Q: What chemical problem does this site pose for a nanobody?

A: The target is a RelE/ParE family toxin from Rhizobium, the toxin half of a type II toxin-antitoxin system. The site is mostly greasy: a helical face rich in leucine, with loops carrying methionine, proline and alanine. Histidine, serine and arginine interrupt it. A binder must cover the hydrophobic surface while satisfying those polar groups.

Q: Here are the sequences, each numbered sequentially along its chain, not by an antibody scheme.
Target toxin: MKLRYTQRAAHELDEISLYFLDHNPRAGEDFFAALDLLFSHLKIMPALGRSTKVANVRVLVVPRYPYRIFYLAEANTISILSVFHTARDPGTAPAD
Starting nanobody: EVQLVESGGGLVQPGGSLRLSCAASGRGSSPGIMGWYRQAPGKGRELVAGISPDEGLIGYADSVKGRFTISRDNAKNTLYLQMNSLRPEDTAVYYCAFLRLFLGAGHEKPWAYWGQGTLVTVSS

A: Structures and rankings alike are computed by a predictive model; no experiment has tested them. In the starting model, binder I33 in CDR1 lies against target H41 and L48, L57 in CDR2 covers M45 and A47, and W111 in CDR3 reaches A33, A34, L37 and R64. Framework residues Y37, L47 and W114 also contribute, and the backbones of H107 and K109 hydrogen-bond to R64.

Q: Take a first mutant, G59D in CDR2 with L103N in CDR3. What happens?

A: In the parent, G59 lightly touches target I44 and M45, and L103 grazes R64. The double mutant ranks far worse, so the parent stays. Neither new residue has a dependable modelled position, so its contacts can't be read. Both mutations add polarity, and D59 also puts a charge near greasy I44 and M45, which may be the trouble. The pair doesn't show which one matters more.

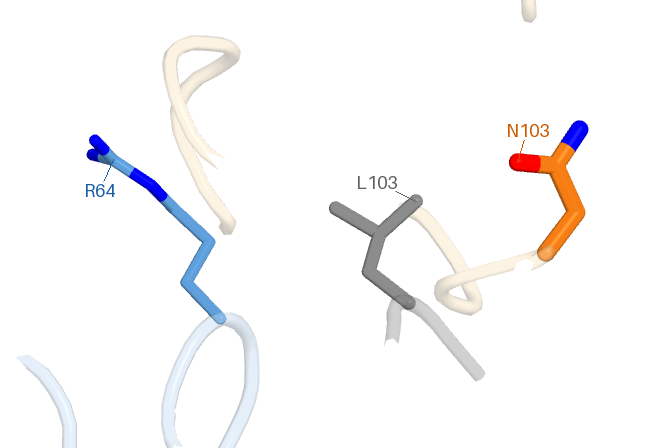
Close-up of L103N laid onto the earlier design's pose, with the old side chain gray, the new one orange and target R64 blue. Here and below, any dashes link polar atoms that lie close in one sampled model; the description keeps to bonds found in a majority of the models.

Q: What about S52I in CDR2 together with G104P in CDR3?

A: S52 has only slight contact with target M45 and L48, and G104 with R64. This mutant is superior by the score and becomes the new parent. I52 now sits firmly against M45, while P104 still only brushes R64. The backbones of L103 and G106 gain hydrogen bonds to the backbone of R64, and A105 meets Y65, though W111 gives up A33 and R64. A greasy side chain beside methionine is a plausible help, but the two mutations aren't separated.

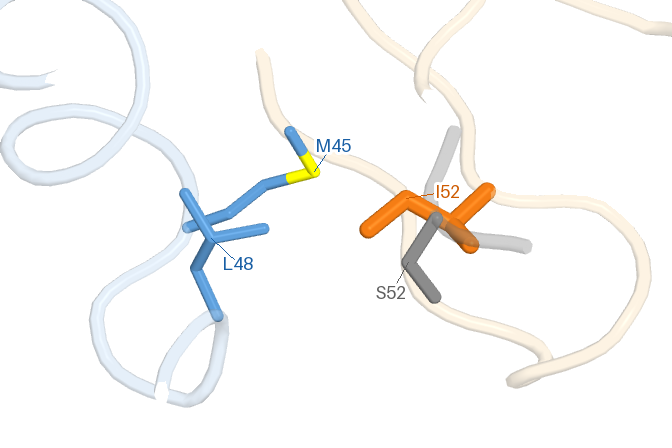
Close-up of S52I beside target M45 and L48.

Q: On this parent, how does L101A in CDR3 fare?

A: L101 makes light contact with four hydrophobic target residues: L38, L48, V61 and P63. Predicted affinity falls sharply, and the mutation is dropped. A101 keeps no steady contact with the target, although Y37 now rests on H41. Alanine is probably too small to replace the greasy surface that leucine offers here.

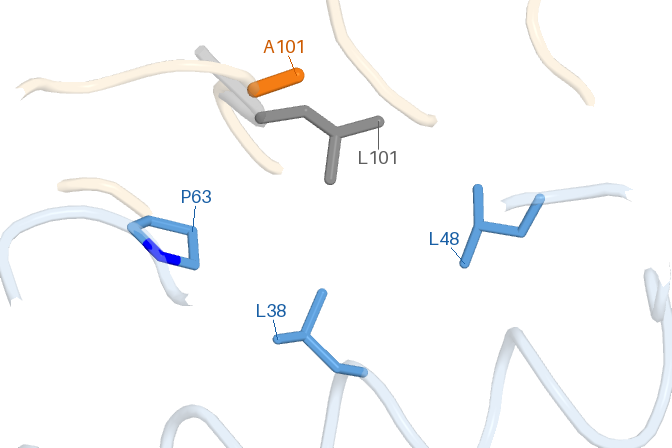
Close-up of L101A near target L38, L48 and P63.

Q: And I33Q in CDR1 with R100Y in CDR3?

A: I33 lies against target H41, M45 and L48, while R100 just reaches P63. The mutant ranks worse than the parent, which is kept. Q33 loses all steady contact, whereas Y100 touches P63 as lightly as arginine did. The likelier culprit is Q33, a polar side chain facing methionine and leucine, but this mutant alone can't prove it.

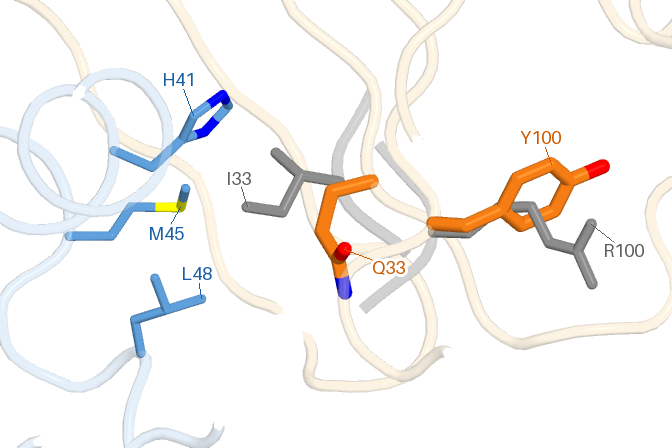
Close-up of I33Q and R100Y, with target H41, M45 and L48.

Q: Next, F102Y and A112S, both in CDR3?

A: F102 has no steady target contact, and A112 only skims L37. Predicted affinity is essentially unchanged, so the parent stays. Y102 still touches nothing steadily, and S112 keeps the faint contact with L37. Each mutation adds just a hydroxyl where the binder makes little use of the target, which fits the flat result.

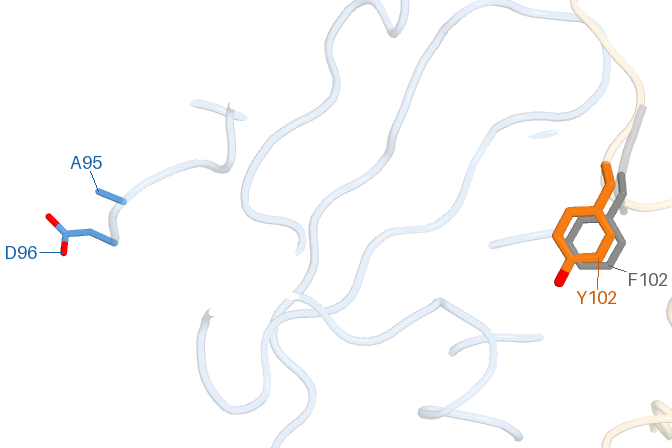
Close-up of F102Y, with target A95 and D96.

Q: Suppose I51L in CDR2 is paired with F102L in CDR3.

A: I51 has a faint contact with target M45; F102 again has none that lasts. The mutant ranks level with the parent and isn't carried forward. L51 touches M45 just as faintly, and L102 stays clear of the target. Trading isoleucine for leucine preserves the greasy character, so little change is expected.

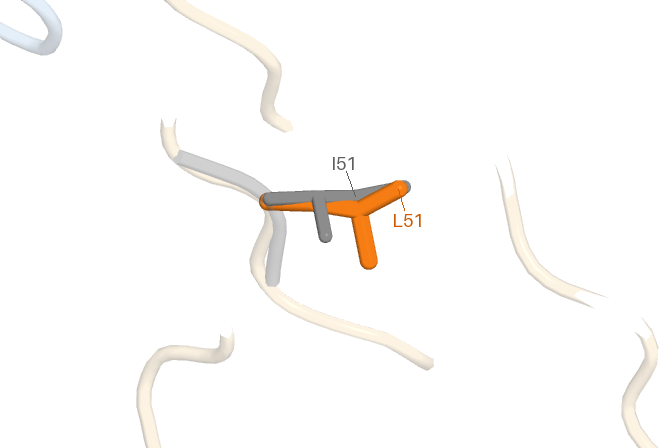
Close-up of I51L, where no target residue is close enough to be drawn.

Q: What does G59R in CDR2 do, alongside F102N in CDR3?

A: G59 lightly touches target I44 and M45, while F102 has no steady contact. This mutant is far inferior by the score, and the parent remains. The model places neither new residue reliably. Arginine brings both bulk and charge to a spot where glycine has no side chain, a plausible cause, though N102 could share the blame.

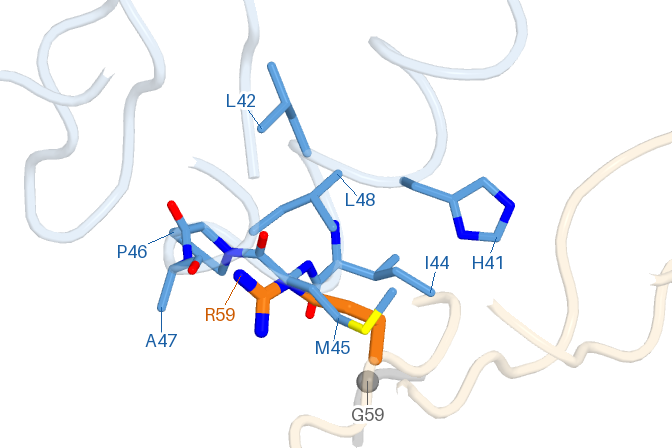
Close-up of G59R laid onto the earlier design's pose, amid target residues H41, L42 and I44 to L48.

Q: How about L57F in CDR2 with L99V in CDR3?

A: L57 sits on target A47, and L99 on L37 and H41. The pair is predicted to impair binding severely, so the parent holds. No trustworthy position emerges for F57 or V99. Both stay hydrophobic, so a loss of greasiness isn't the explanation; changed size may be, with phenylalanine larger and valine smaller than leucine. Which one does the harm is unresolved.

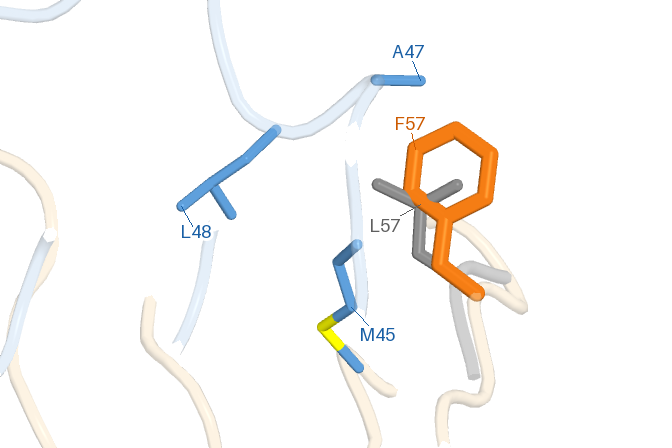
Close-up of L57F near target M45, A47 and L48.

Q: Now I33W alone, in CDR1?

A: I33 covers target H41, M45 and L48. The mutant ranks far worse than the parent and is set aside. W33 has no dependable modelled position. Tryptophan is also hydrophobic but much bulkier than isoleucine, so lack of room is a reasonable inference.

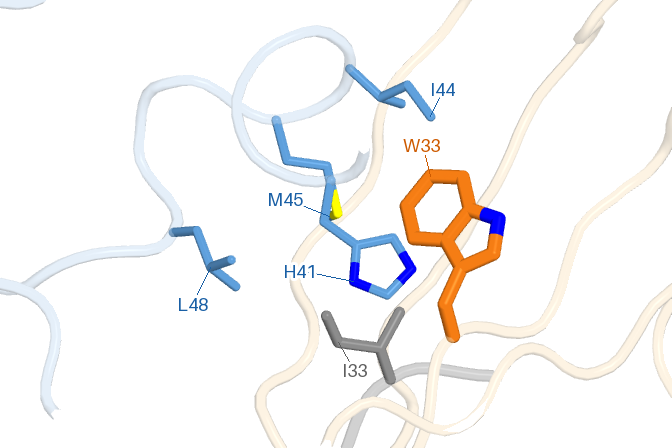
Close-up of I33W, with target H41, I44, M45 and L48.

Q: And G50I in CDR2 with L101Y in CDR3?

A: G50 grazes target I44 and M45; L101 makes its light contacts with L38, L48, V61 and P63. Predicted affinity drops heavily, and the parent stays. Neither replacement can be placed with confidence. I50 adds bulk where there was none, and Y101 brings a larger, more polar side chain to a greasy patch. Either could be responsible.

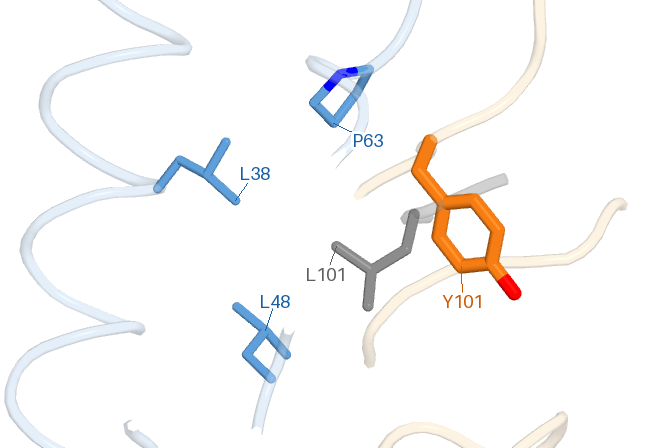
Close-up of L101Y near target L38, L48 and P63.

Q: What of L103Y and W111L, both in CDR3?

A: L103 lies against target R64 and shares a backbone-to-backbone hydrogen bond with it. W111 covers A34, L37, L38 and P63. The mutant ranks lower, so neither mutation is kept. Y103 reaches P63 and R64 but loses the hydrogen bond, while L111 keeps A34 and P63 and loses L37 and L38. A105 also lets go of Y65 and P66. The smaller, non-aromatic L111 may cover the helix less well, but the effects can't be separated.

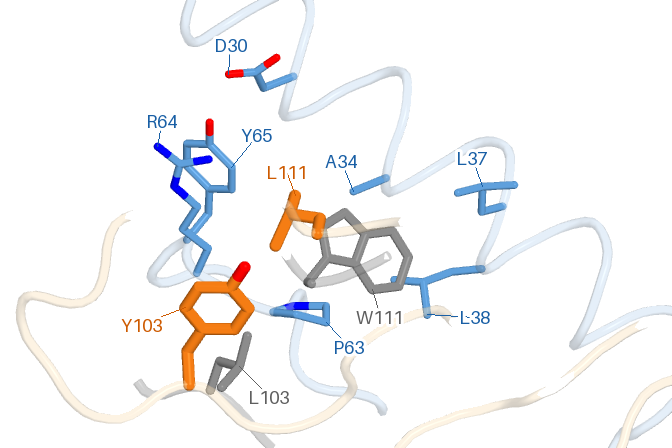
Close-up of W111L and L103Y among target D30, A34, L37, L38, P63, R64 and Y65.

Q: Try G59S in CDR2 with F102L in CDR3.

A: G59 has its light touch on target I44 and M45, and F102 no steady contact. The mutant is far inferior to the parent, which stands. Neither residue gets a reliable position. F102L was neutral beside I51L on this same parent, so suspicion falls on S59: even a small polar side chain may be unwelcome here.

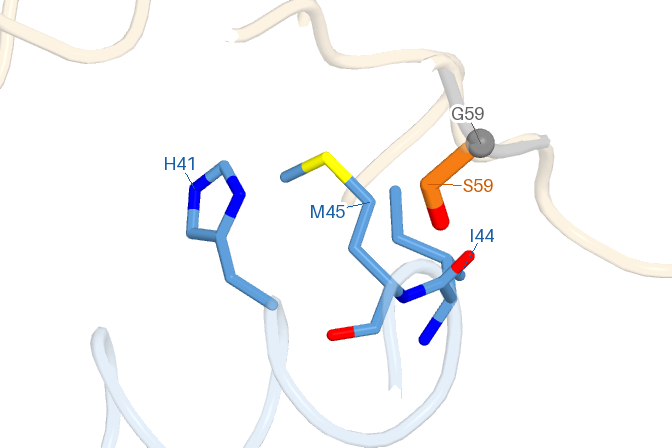
Close-up of G59S laid onto the earlier design's pose, with target H41, I44 and M45.

Q: Is A105V in CDR3, on its own, any different?

A: A105 rests on target Y65 and P66. The score barely moves, and the parent is retained. V105 keeps P66 but loses Y65, while W111 picks up R64. The slightly larger hydrophobic side chain appears to be tolerated, with contacts traded rather than clearly added.

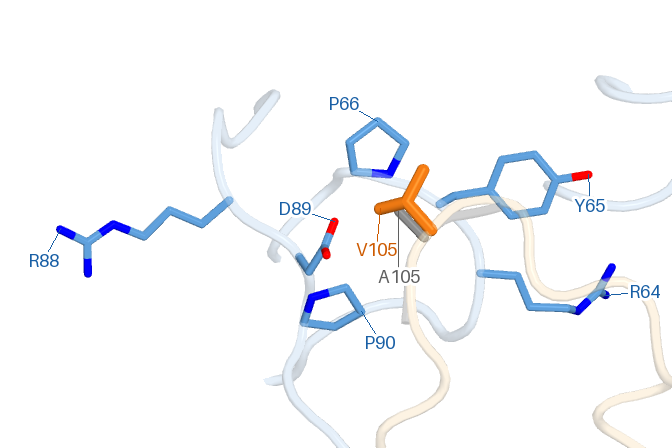
Close-up of A105V, with target R64, Y65, P66, R88, D89 and P90.

Q: Then W111F alone, also in CDR3?

A: W111 covers target A34, L37, L38 and P63. This mutant ranks better and becomes the new parent. F111 keeps all four contacts. Elsewhere, the backbone of K109 gains a hydrogen bond to R64, and L99 loses H41. Phenylalanine is smaller but still aromatic and greasy, which explains why it is accepted; the contacts don't clearly explain why it is preferred.

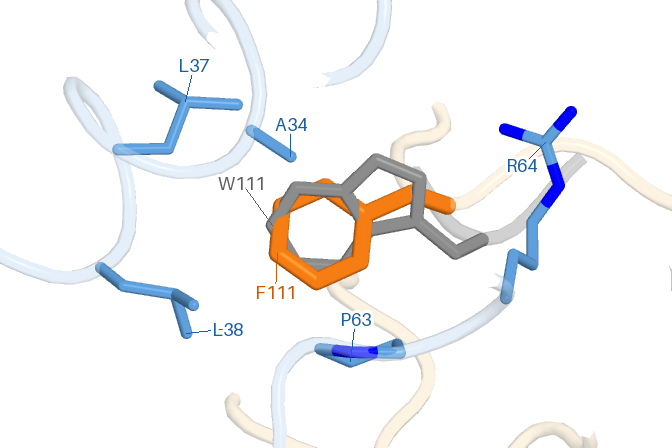
Close-up of W111F near target A34, L37, L38, P63 and R64.

Q: On the F111 parent, what do R100F and G106T in CDR3 do?

A: R100 slightly touches target P63, and the backbone of G106 hydrogen-bonds to that of R64. Overall, the mutant is on a par with the parent and isn't adopted. F100 still only skims P63. T106 loses its hydrogen bond, and A105 loses Y65 and P66. Why those losses cost nothing by the score isn't clear from the contacts; a hidden offset between the two mutations is possible.

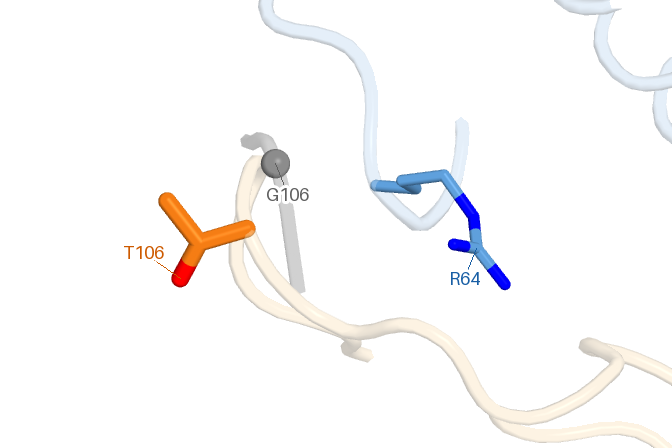
Close-up of G106T beside target R64.

Q: And L103I in CDR3?

A: L103 lies against target R64 and has a backbone hydrogen bond to it. The ranking is practically unchanged, so the parent stays. I103 keeps both interactions and adds P63, while I52 loses its hold on M45. Leucine and isoleucine are similar in size and greasiness, which fits the near tie.

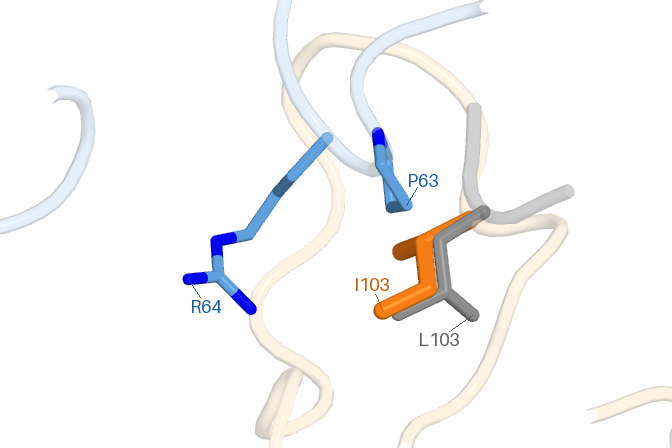
Close-up of L103I, with target P63 and R64.

Q: What if A105V returns, now with H107S, again in CDR3?

A: A105 touches target Y65 and P66, and H107 lies against R64. The mutant is predicted to improve binding and becomes the new parent. V105 keeps P66 without Y65, S107 stays against R64, and K109 loses its backbone hydrogen bond there. These contacts don't account for the gain. A105V was neutral alone in the earlier W111 parent, which hints at a role for S107, but H107S has no test of its own.

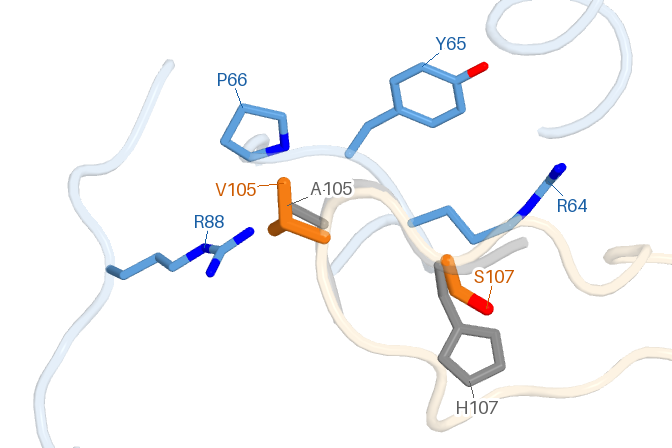
Close-up of A105V and H107S, with target R64, Y65, P66 and R88.

Q: From there, does A112V in CDR3 change anything?

A: A112 only skims target L37. The mutant ranks about equal to the parent, so it isn't taken up. V112 makes fuller contact with L37, and Y37 now rests on H41. More greasy surface seems to fit, yet it brings no predicted benefit.

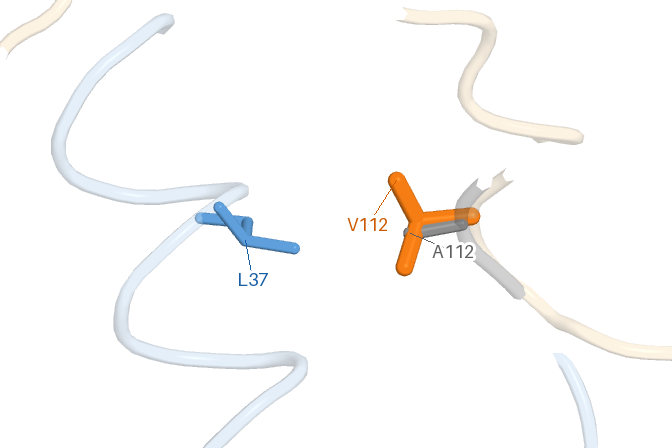
Close-up of A112V beside target L37.

Q: And P31N in CDR1 with L99V in CDR3?

A: P31 has no steady target contact, while L99 lies on L37. The mutant is inferior by the score, and the parent is kept. N31 still touches nothing steadily, and V99 holds on to L37. Y37, L101 and L103 even gain contacts with H41, L48 and P63 respectively. The contact changes therefore don't explain the fall; valine's smaller side chain may fill the space less well, but N31 isn't ruled out.

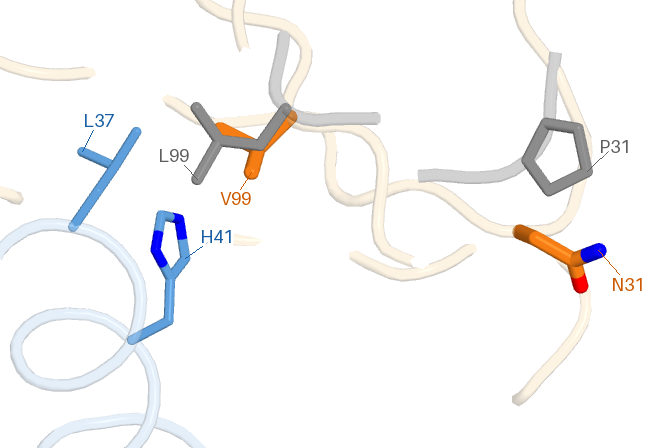
Close-up of L99V and P31N, with target L37 and H41.

Q: Which design stands at the end, and how does it compare with the start?

A: The best is the A105V, H107S mutant, which also carries S52I, G104P and W111F. It ranks far better than the starting design, and its predicted interface is confident.
Best design: EVQLVESGGGLVQPGGSLRLSCAASGRGSSPGIMGWYRQAPGKGRELVAGIIPDEGLIGYADSVKGRFTISRDNAKNTLYLQMNSLRPEDTAVYYCAFLRLFLPVGSEKPFAYWGQGTLVTVSS

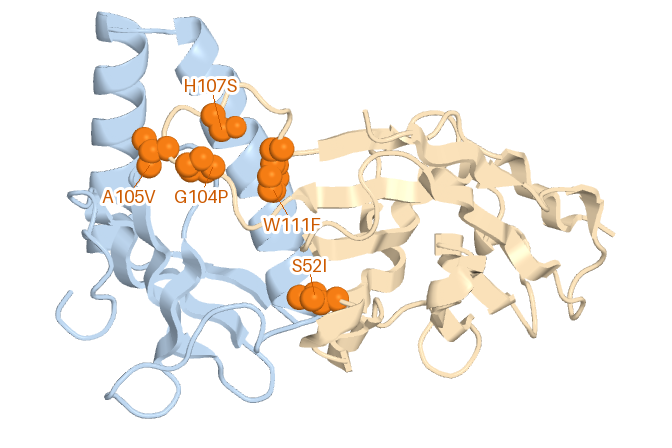
The whole final complex, with the target pale blue, the binder pale orange and the side chains that differ from the start shown as orange spheres.

Q: So what does this target want from a binder?

A: The predictions favor a snug, greasy surface. Position 33 suits a mid-sized hydrophobe: isoleucine meets H41, M45 and L48, whereas tryptophan fares far worse and glutamine, tested with R100Y, also loses ground. L101 is the clearest case for keeping leucine, since alanine alone is heavily penalized. Leucine also looks the safer choice at 57 and 99, though their replacements were only tested in pairs.

At 111, phenylalanine is favored over tryptophan against A34, L37, L38 and P63. Leucine there ranks lower, but only alongside L103Y. Position 103 accepts leucine or isoleucine near R64; asparagine and tyrosine appear only in losing pairs. I52 beside M45 belongs to a winning pair with P104, so its share is uncertain, as are the shares of V105 and S107.

Glycine is best left at 59: aspartate, arginine and serine all come with large losses, each in a pair. G50 deserves similar caution on thinner evidence. Positions 51, 102 and 112 tolerate modest, similar-sized changes, so they are predicted to offer little leverage.

Finally, contacts are an imperfect guide. G106T gives up a backbone hydrogen bond to R64 without a predicted penalty, and A112V adds contact without a gain. The main things to avoid are polar side chains facing the greasy patch and extra bulk where the fit already looks tight.